This document concerns the DUF3006 family protein from Psychrobacillus and a nanobody (VHH) designed to bind it.

The target: MKKTYTLDRFDNFFGVFLLRSDESEQLLIPNGLIDNSIKEGDIVEIQKTEYSYDIALLKEETEQIKDKESSLLDQLKNNK
The starting nanobody, numbered sequentially along the chain shown: QVQLQESGGGLVQAGGSLRLSCTYSGQISDILLFGWFRQAPGKERETVATILYRSGNAQYADAVKGRFTISRDNAKDTVYLEMNSLKPEDTAVYYCASMKLPLVNSRWDNWGQGTQVTVSS

Predicted complex (target, then binder):
Amino acid sequence: MKKTYTLDRFDNFFGVFLLRSDESEQLLIPNGLIDNSIKEGDIVEIQKTEYSYDIALLKEETEQIKDKESSLLDQLKNNK
Amino acid sequence: QVQLQESGGGLVQAGGSLRLSCTYSGQISDILLFGWFRQAPGKERETVATILYRSGNAQYADAVKGRFTISRDNAKDTVYLEMNSLKPEDTAVYYCASMKLPLVNSRWDNWGQGTQVTVSS
């Protein structure tokens, strides 16, 4: 079953992914299973496999969220 | 369920070496990761090292990099922690733990009983 996460942060051992439908749920994936191209803030689909995870970057969705955040920040700056 | 049993702790002088063993049994096909942890009196338990069950990829806490090595021997169902250049600050109870798929929240599923390591100055 595929679910959509945001990569919140890395520590020495794990990438911490937040479930987008309920950010109180965290999925911890060992750093060695996360492709180096995936960065903090990226939106990904994650599917459990028998022995690991399939992690797919949702590039368009990631860019759309960044665009929305940029627009909101501009609104806040102009709304002083 | 996975069962874990640590051994190999003891008293050693500063600069010395020890190898800890963690023998595992039970439902091991679901294991994603093993970890070694330590807890000194009055301190919080901290992660020392982890190793991916299938690939053998290892990660370490900054305080032990270059001195400690985690490894795994599938033929013996054992995870090792080789500790070199030991310091009094390494004195703690050491625990082995395992983690399964999928992981929700920061939970390690199974823990060993712990083995004491004491490093004298």

Both the structures and the effects on binding described here are computed, not measured at the bench.

In trial 1, can you tell me whether expected binding gets worse or better when the parent sequence, here the starting nanobody, takes the edits L52→F and L101→I? L52, in CDR2, packs against the target's P30, G32 and L33. L101, in CDR3, lies against the target's K48, Y51, S52 and Y53.

Prediction: Worse, most likely, and by a wide margin. The parent sequence stays as it is. The model finds no placement it can trust for either new side chain, so new contacts can't be read. One plausible reason is that phenylalanine's ring is bulkier than leucine and crowds the spot by P30.

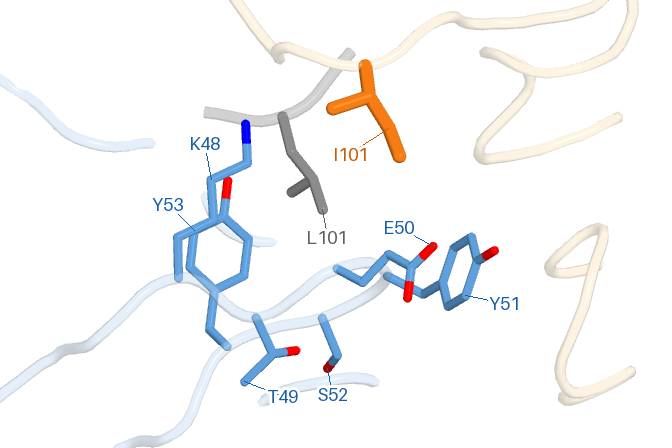
Close-up of L101→I near target residues K48, Y51, S52 and Y53, with the old side chain gray, the new one orange and the target blue. Throughout, dashed lines are the polar contacts of just the one model drawn; only those that persist from model to model count as bonds in the text.

In trial 2, what binding outcome is expected for L33→F with T50→S, relative to the parent sequence? L33, in CDR1, packs on the target's F14 and P30, while T50, in CDR2, rests against F13.

Prediction: Likely impaired, and severely. The parent sequence is kept. Again the new side chains have no dependable position. Phenylalanine may simply be too large for the space leucine fills between F14 and P30, though the serine edit could share the blame.

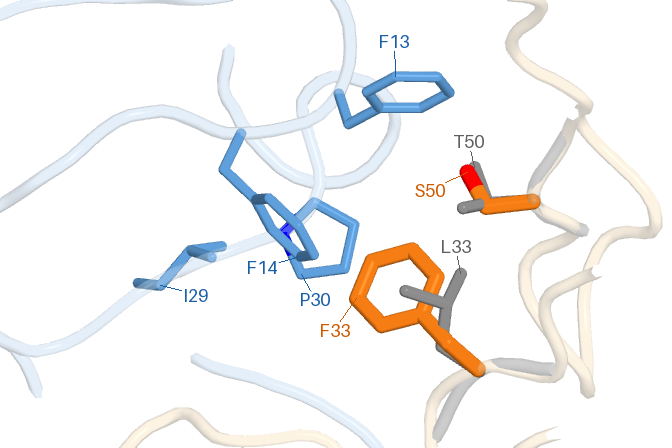
Close-up of L33→F and T50→S, laid onto the earlier design's pose, with target residues F13, F14 and P30.

In trial 3, does the variant with L32→V and T50→K hold on to the target more tightly? L32, in CDR1, packs on the target's P30, and T50 touches F13.

Prediction: Seemingly not; its grip loosens a great deal. The parent sequence does not change. Where the new residues go remains uncertain. Lysine is long and charged, which probably makes it an awkward stand-in for a small side chain beside the aromatic F13. Whether the shorter valine also hurts can't be told from this pair.

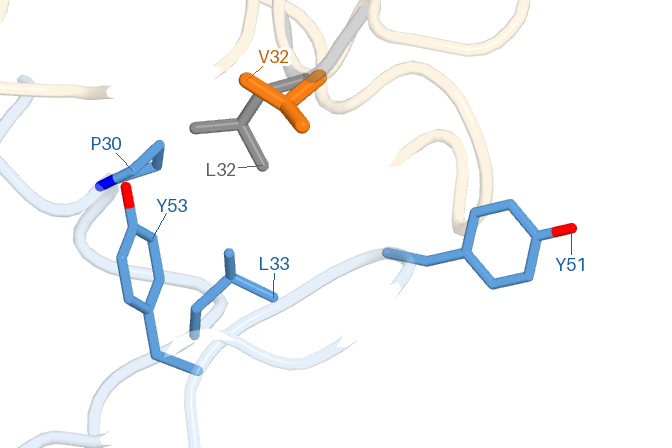
Close-up of L32→V, laid onto the earlier design's pose, with target residues P30, L33, Y51 and Y53.

In trial 4, can the variant with L33→V and L101→P out-bind the parent sequence? L33 sits on the target's F14 and P30, and L101 covers K48, Y51, S52 and Y53.

Prediction: No, it falls short, and the parent sequence carries on. The model gives no reliable view of the new contacts. Valine is shorter than leucine, so it may fill the space by F14 and P30 less well. The effect of the proline can't be separated from that of the valine.

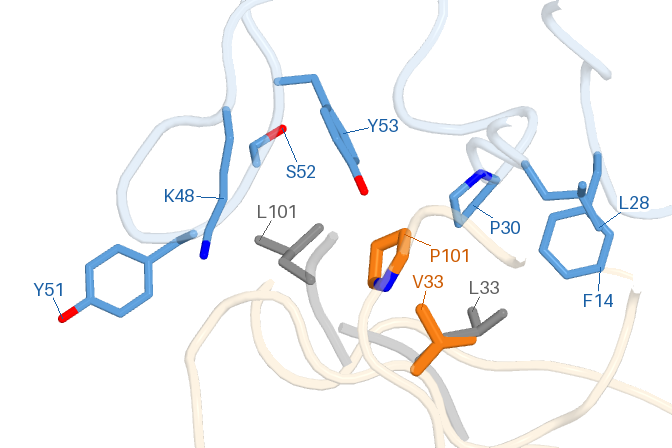
Close-up of L101→P and L33→V, laid onto the earlier design's pose, with target residues F14, P30, K48, Y51 and Y53.

In trial 5, is predicted binding better or worse with T50→L and R54→I? Both residues belong to CDR2: T50 packs on the target's F13, and R54 lies against Y51.

Prediction: Worse, most likely, by a large step. The parent sequence is retained. Neither replacement can be placed with confidence. Leucine is greasier than threonine, which might seem to suit F13, but it is also larger, and crowding is a reasonable suspicion. The loss of arginine at 54 may matter too.

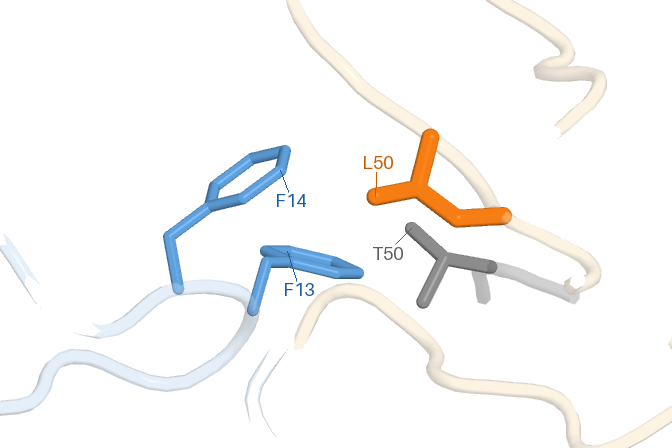
Close-up of T50→L with target residues F13 and F14.

In trial 6, how is the variant with L33→Y and T50→M expected to compare with the parent sequence? L33 packs on the target's F14 and P30; T50 packs on F13.

Prediction: Likely impaired, and heavily. The parent sequence remains in place. The new side chains' positions are too uncertain to interpret. Both are bulkier than the ones they replace, so a poorer fit against this part of the target is the likeliest explanation, with no way to say which edit costs more.

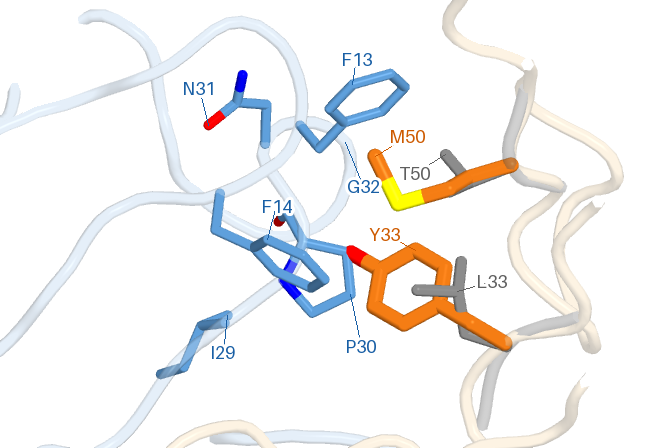
Close-up of L33→Y and T50→M, laid onto the earlier design's pose, with target residues F13, F14 and P30.

In trial 7, does the variant carrying T50→R and R54→G grip the target more tightly? T50 touches the target's F13, and R54 packs on Y51.

Prediction: Seemingly not; its grip loosens markedly. The parent sequence stands. The modelled placement is again untrustworthy. Glycine has no side chain with which to replace arginine's packing on Y51, which probably contributes, but the large, charged arginine now at 50 may do as much harm.

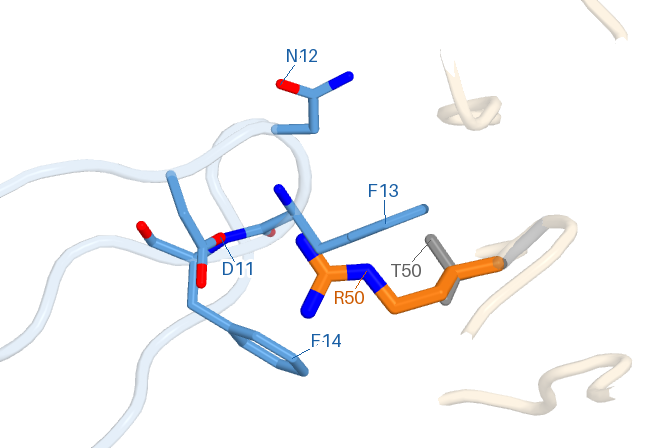
Close-up of T50→R, laid onto the earlier design's pose, with target residues D11, N12, F13 and F14.

In trial 8, can the variant with L33→M and S106→F out-bind the parent sequence? L33 packs on the target's F14 and P30. S106, in CDR3, packs on L28.

Prediction: No, it falls short, so the parent sequence is unchanged. This time the contacts are readable. M33 keeps both F14 and P30, and F106 reaches F14 as well as L28. However, M99 loses its packing on F14, and N105 loses its backbone-to-backbone hydrogen bond with Q26. The large ring at 106 may be disturbing its neighbors.

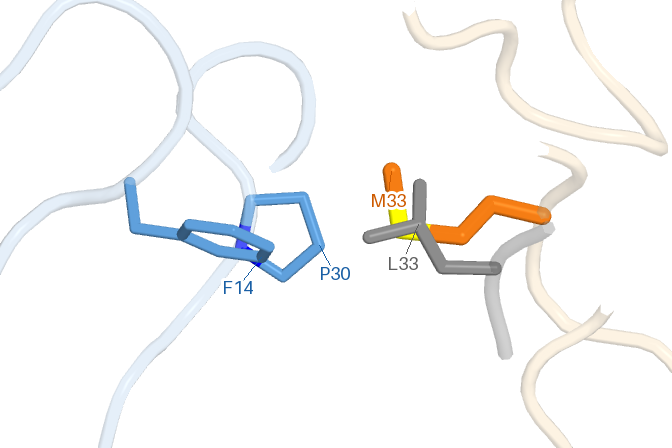
Close-up of L33→M with target residues F14 and P30.

In trial 9, can you say whether L103→M with V104→G makes expected binding better or worse? Both residues are in CDR3, and both make only marginal contact: L103 with the target's L27, V104 with Q26.

Prediction: Better, most likely. The variant becomes the parent sequence, carrying M103 and G104 forward. M103 now packs on K3, I46 and K48, and its backbone hydrogen-bonds to K3. G104 still only grazes the target. Nearby, N105 gains packing on E25, and the backbone bond with Q26 passes from N105 to S106. Methionine's long, flexible side chain probably suits the new packing, though glycine may help the loop adjust.

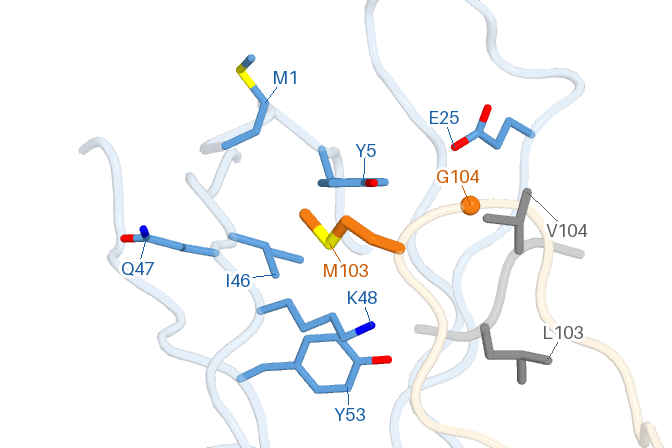
Close-up of L103→M and V104→G, with the old binder laid onto the new pose and target residues Y5, E25, I46 and K48.

In trial 10, what is the expected effect of I31→L and P102→T, measured against the parent sequence? I31, in CDR1, has no steady contact with the target. P102, in CDR3, hydrogen-bonds to the target's Y53 through its backbone.

Prediction: Likely improved, so L31 and T102 join the parent sequence. L31 packs on K48, Y51 and S52, while T102 keeps the backbone bond to Y53. There are costs: L32 loses P30, L101 loses K48, and the binder's D30 comes near the like-charged E50. The new greasy contact at 31 is the likelier source of the gain, but the pair is not separated.

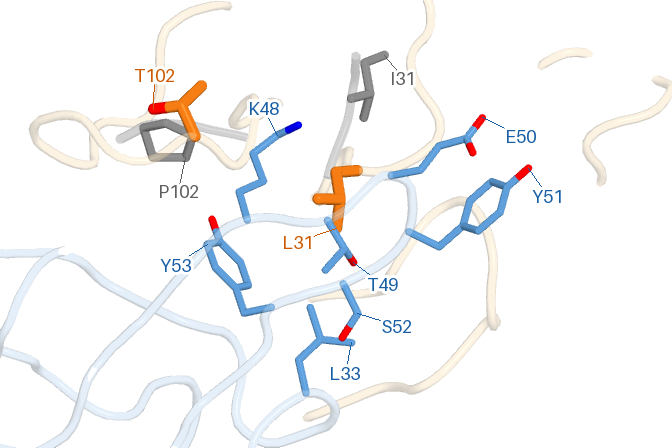
Close-up of I31→L and P102→T, with the old binder laid onto the new pose and target residues K48, Y51, S52 and Y53.

In trial 11, does the variant with L52→M and S106→V hold the target more tightly? L52 packs on the target's P30 and L33. S106 packs on L28, and its side chain hydrogen-bonds to that residue's backbone.

Prediction: Seemingly not; its grip loosens greatly. The parent sequence holds. M52 keeps its contacts, and V106 packs on L27 and L28 but has no hydroxyl, so the side-chain hydrogen bond is gone. That loss is a sensible suspect. L32 and L101 actually gain some packing, which evidently doesn't compensate.

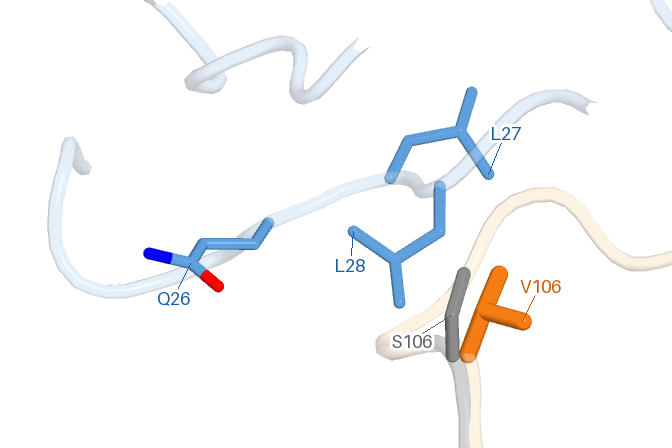
Close-up of S106→V with target residues Q26, L27 and L28.

In trial 12, can the variant with D30→S and L52→M out-bind the parent sequence? D30, in CDR1, packs on the target's Y51 and sits close to E50, which has the same negative charge. L52 packs on P30 and L33.

Prediction: No, it roughly ties, and the parent sequence is not replaced. S30 makes no steady contact, while M52 retains both of its partners. Removing a like charge may offset the packing lost at Y51, but other small shifts around L31 and L101 blur the picture.

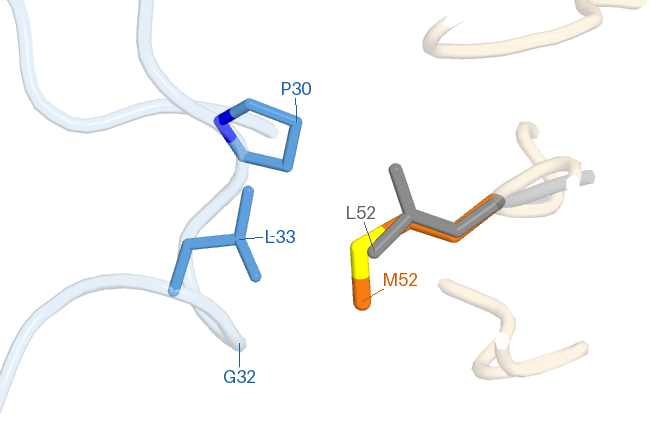
Close-up of L52→M with target residues P30, G32 and L33.

In trial 13, is expected binding better or worse with L31→Q and S106→N? L31 packs on the target's K48, Y51 and S52. S106 packs on L28 and bonds to its backbone through the side chain.

Prediction: Worse, most likely. The parent sequence persists. Q31 packs on E50 and hydrogen-bonds to its backbone, and N106 bonds to both the L28 backbone and Y53. Even so, Y60 loses its backbone bond to N12, and the greasy packing at 31 is gone. That last loss may outweigh the new polar contacts, though the contacts alone don't settle it.

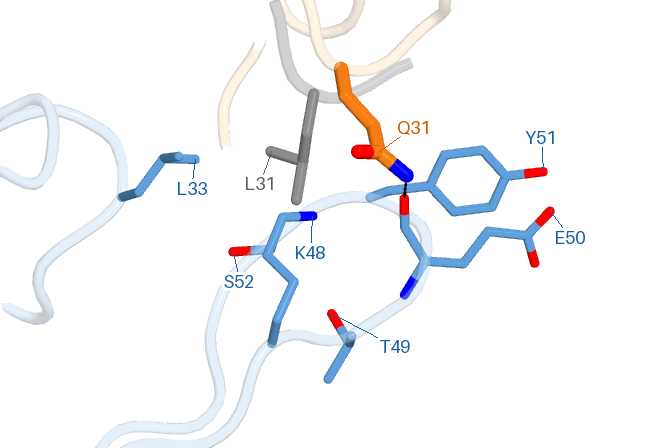
Close-up of L31→Q with target residues K48, E50, Y51 and S52.

In trial 14, what outcome is expected for L31→R and T50→N, relative to the parent sequence? L31 packs on the target's K48, Y51 and S52; T50 packs on F13.

Prediction: Likely impaired, and badly. The parent sequence stays. The model can't position either new residue convincingly. Arginine brings a positive charge toward the positively charged K48, a possible source of trouble, but the change at 50 is an equally open suspect.

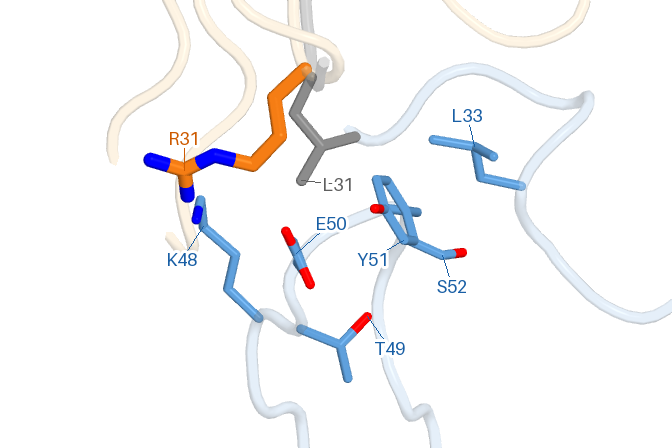
Close-up of L31→R, laid onto the earlier design's pose, with target residues K48, E50, Y51 and S52.

In trial 15, does the variant with L31→I and L52→F bind more tightly? L31 packs on the target's K48, Y51 and S52, and L52 on P30 and L33.

Prediction: Seemingly not; its grip weakens sharply. The parent sequence is kept. I31 makes no steady contact, while F52 still packs on P30 and L33. Y60 also loses its backbone bond to N12. Isoleucine branches closer to the backbone than leucine and may not reach the target as well, but the bulkier ring at 52 could be just as costly.

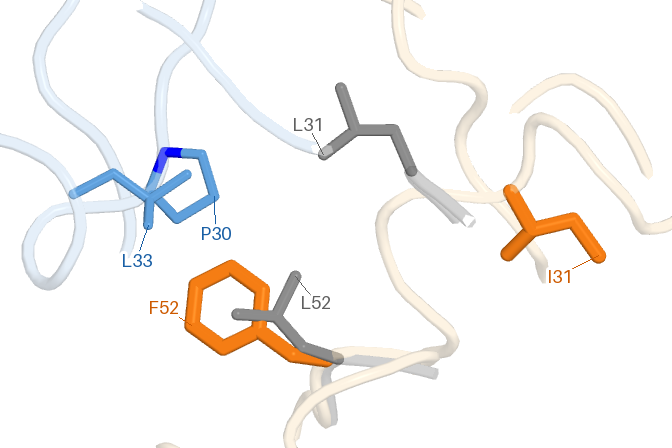
Close-up of L31→I and L52→F, with the old binder laid onto the new pose and target residues P30 and L33.

In trial 16, can the variant with T50→L and T102→S out-bind the parent sequence? T50 packs on the target's F13, and T102 bonds to Y53 through its backbone.

Prediction: No, it falls far short, and the parent sequence survives. L50 packs on both F13 and F14, and S102 preserves the bond to Y53. Since the change at 102 is so mild, leucine's extra bulk at 50 is the stronger suspect. Touching more of the target is evidently not the same as fitting it better.

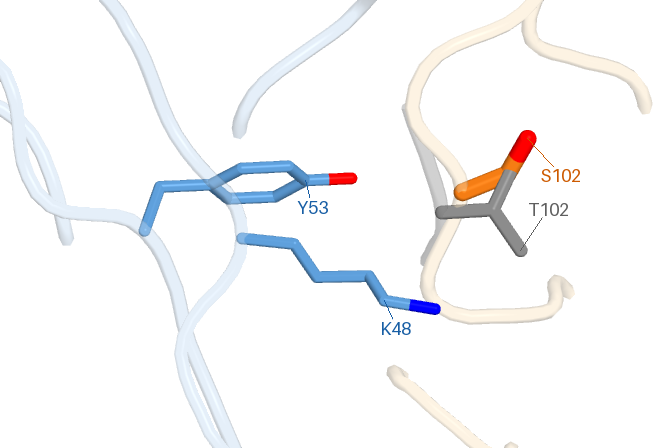
Close-up of T102→S with target residues K48 and Y53.

In trial 17, can you tell me whether I28→T and L101→P make expected binding better or worse? I28, in CDR1, has no steady contact with the target. L101 packs on P30 and Y53.

Prediction: Better, most likely, and the variant becomes the parent sequence. T28 still touches nothing steadily. P101 packs on K48, Y51, S52 and Y53; L32 regains P30, L52 regains G32, and M103's backbone bonds to K3. D30 is no longer flagged for its like charge near E50. Proline's rigidity may help hold the loop in place, although the part played by T28 is unknown.

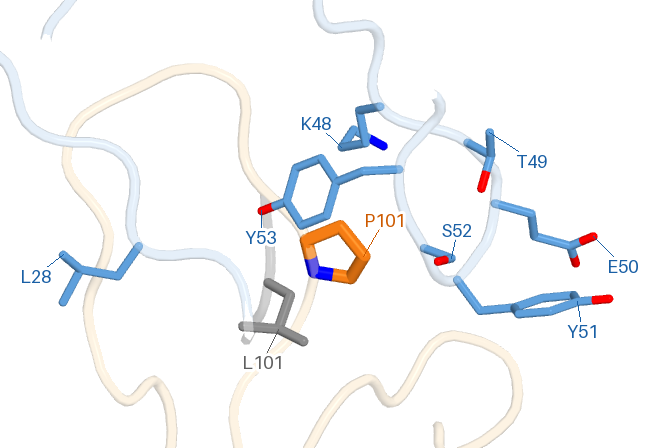
Close-up of L101→P with target residues K48, Y51, S52 and Y53.

Which design is the best overall? Prediction: The one from trial 17, which is expected to bind far better than the starting nanobody. It combines I28→T, I31→L, L101→P, P102→T, L103→M and V104→G.

The final design: QVQLQESGGGLVQAGGSLRLSCTYSGQTSDLLLFGWFRQAPGKERETVATILYRSGNAQYADAVKGRFTISRDNAKDTVYLEMNSLKPEDTAVYYCASMKPTMGNSRWDNWGQGTQVTVSS

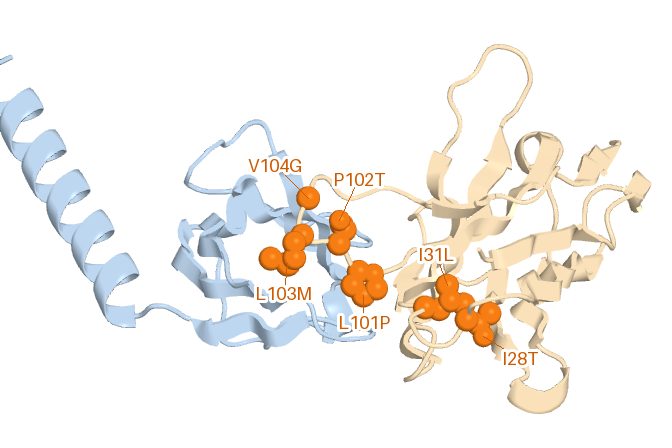
The whole final complex, target pale blue and binder pale orange, with the side chains that differ from the start shown as orange spheres.

So what does this target want from a binder?

Prediction: It favors snug, greasy side chains over its F13, F14, P30 and L33. At binder positions 32, 33 and 52, leucine is the safest choice. Every replacement tried at 32 or 33 belongs to a losing pair, as does phenylalanine at 52; methionine at 52 appears in one tie and one large loss. Position 50 favors threonine: smaller, longer, greasier and charged replacements all sit in pairs that lose heavily, so bulk and charge beside F13 are best avoided.

Along K48 to Y53, the predictions favor proline at 101, at least in the final background, since it also appears in a losing pair earlier. Leucine at 31 arrives with a gain, and its replacements all come in losing pairs, yet it has no confident contact in the final model, so its role remains uncertain. R54 is worth keeping for its packing on Y51, though its replacements are never tested apart from changes at 50. Acidic D30 near E50 looks dispensable.

At the strand edge, methionine at 103 suits K3, Y5, Q47 and K48. Position 106 favors a small side chain that can hydrogen-bond, as serine does with the backbone of L28; phenylalanine, valine and asparagine all appear in losing pairs. The backbone bonds from 102 to Y53, from 103 to K3 and from 106 to Q26 deserve protection, as do the bonds that Y60 and D62 make to N12.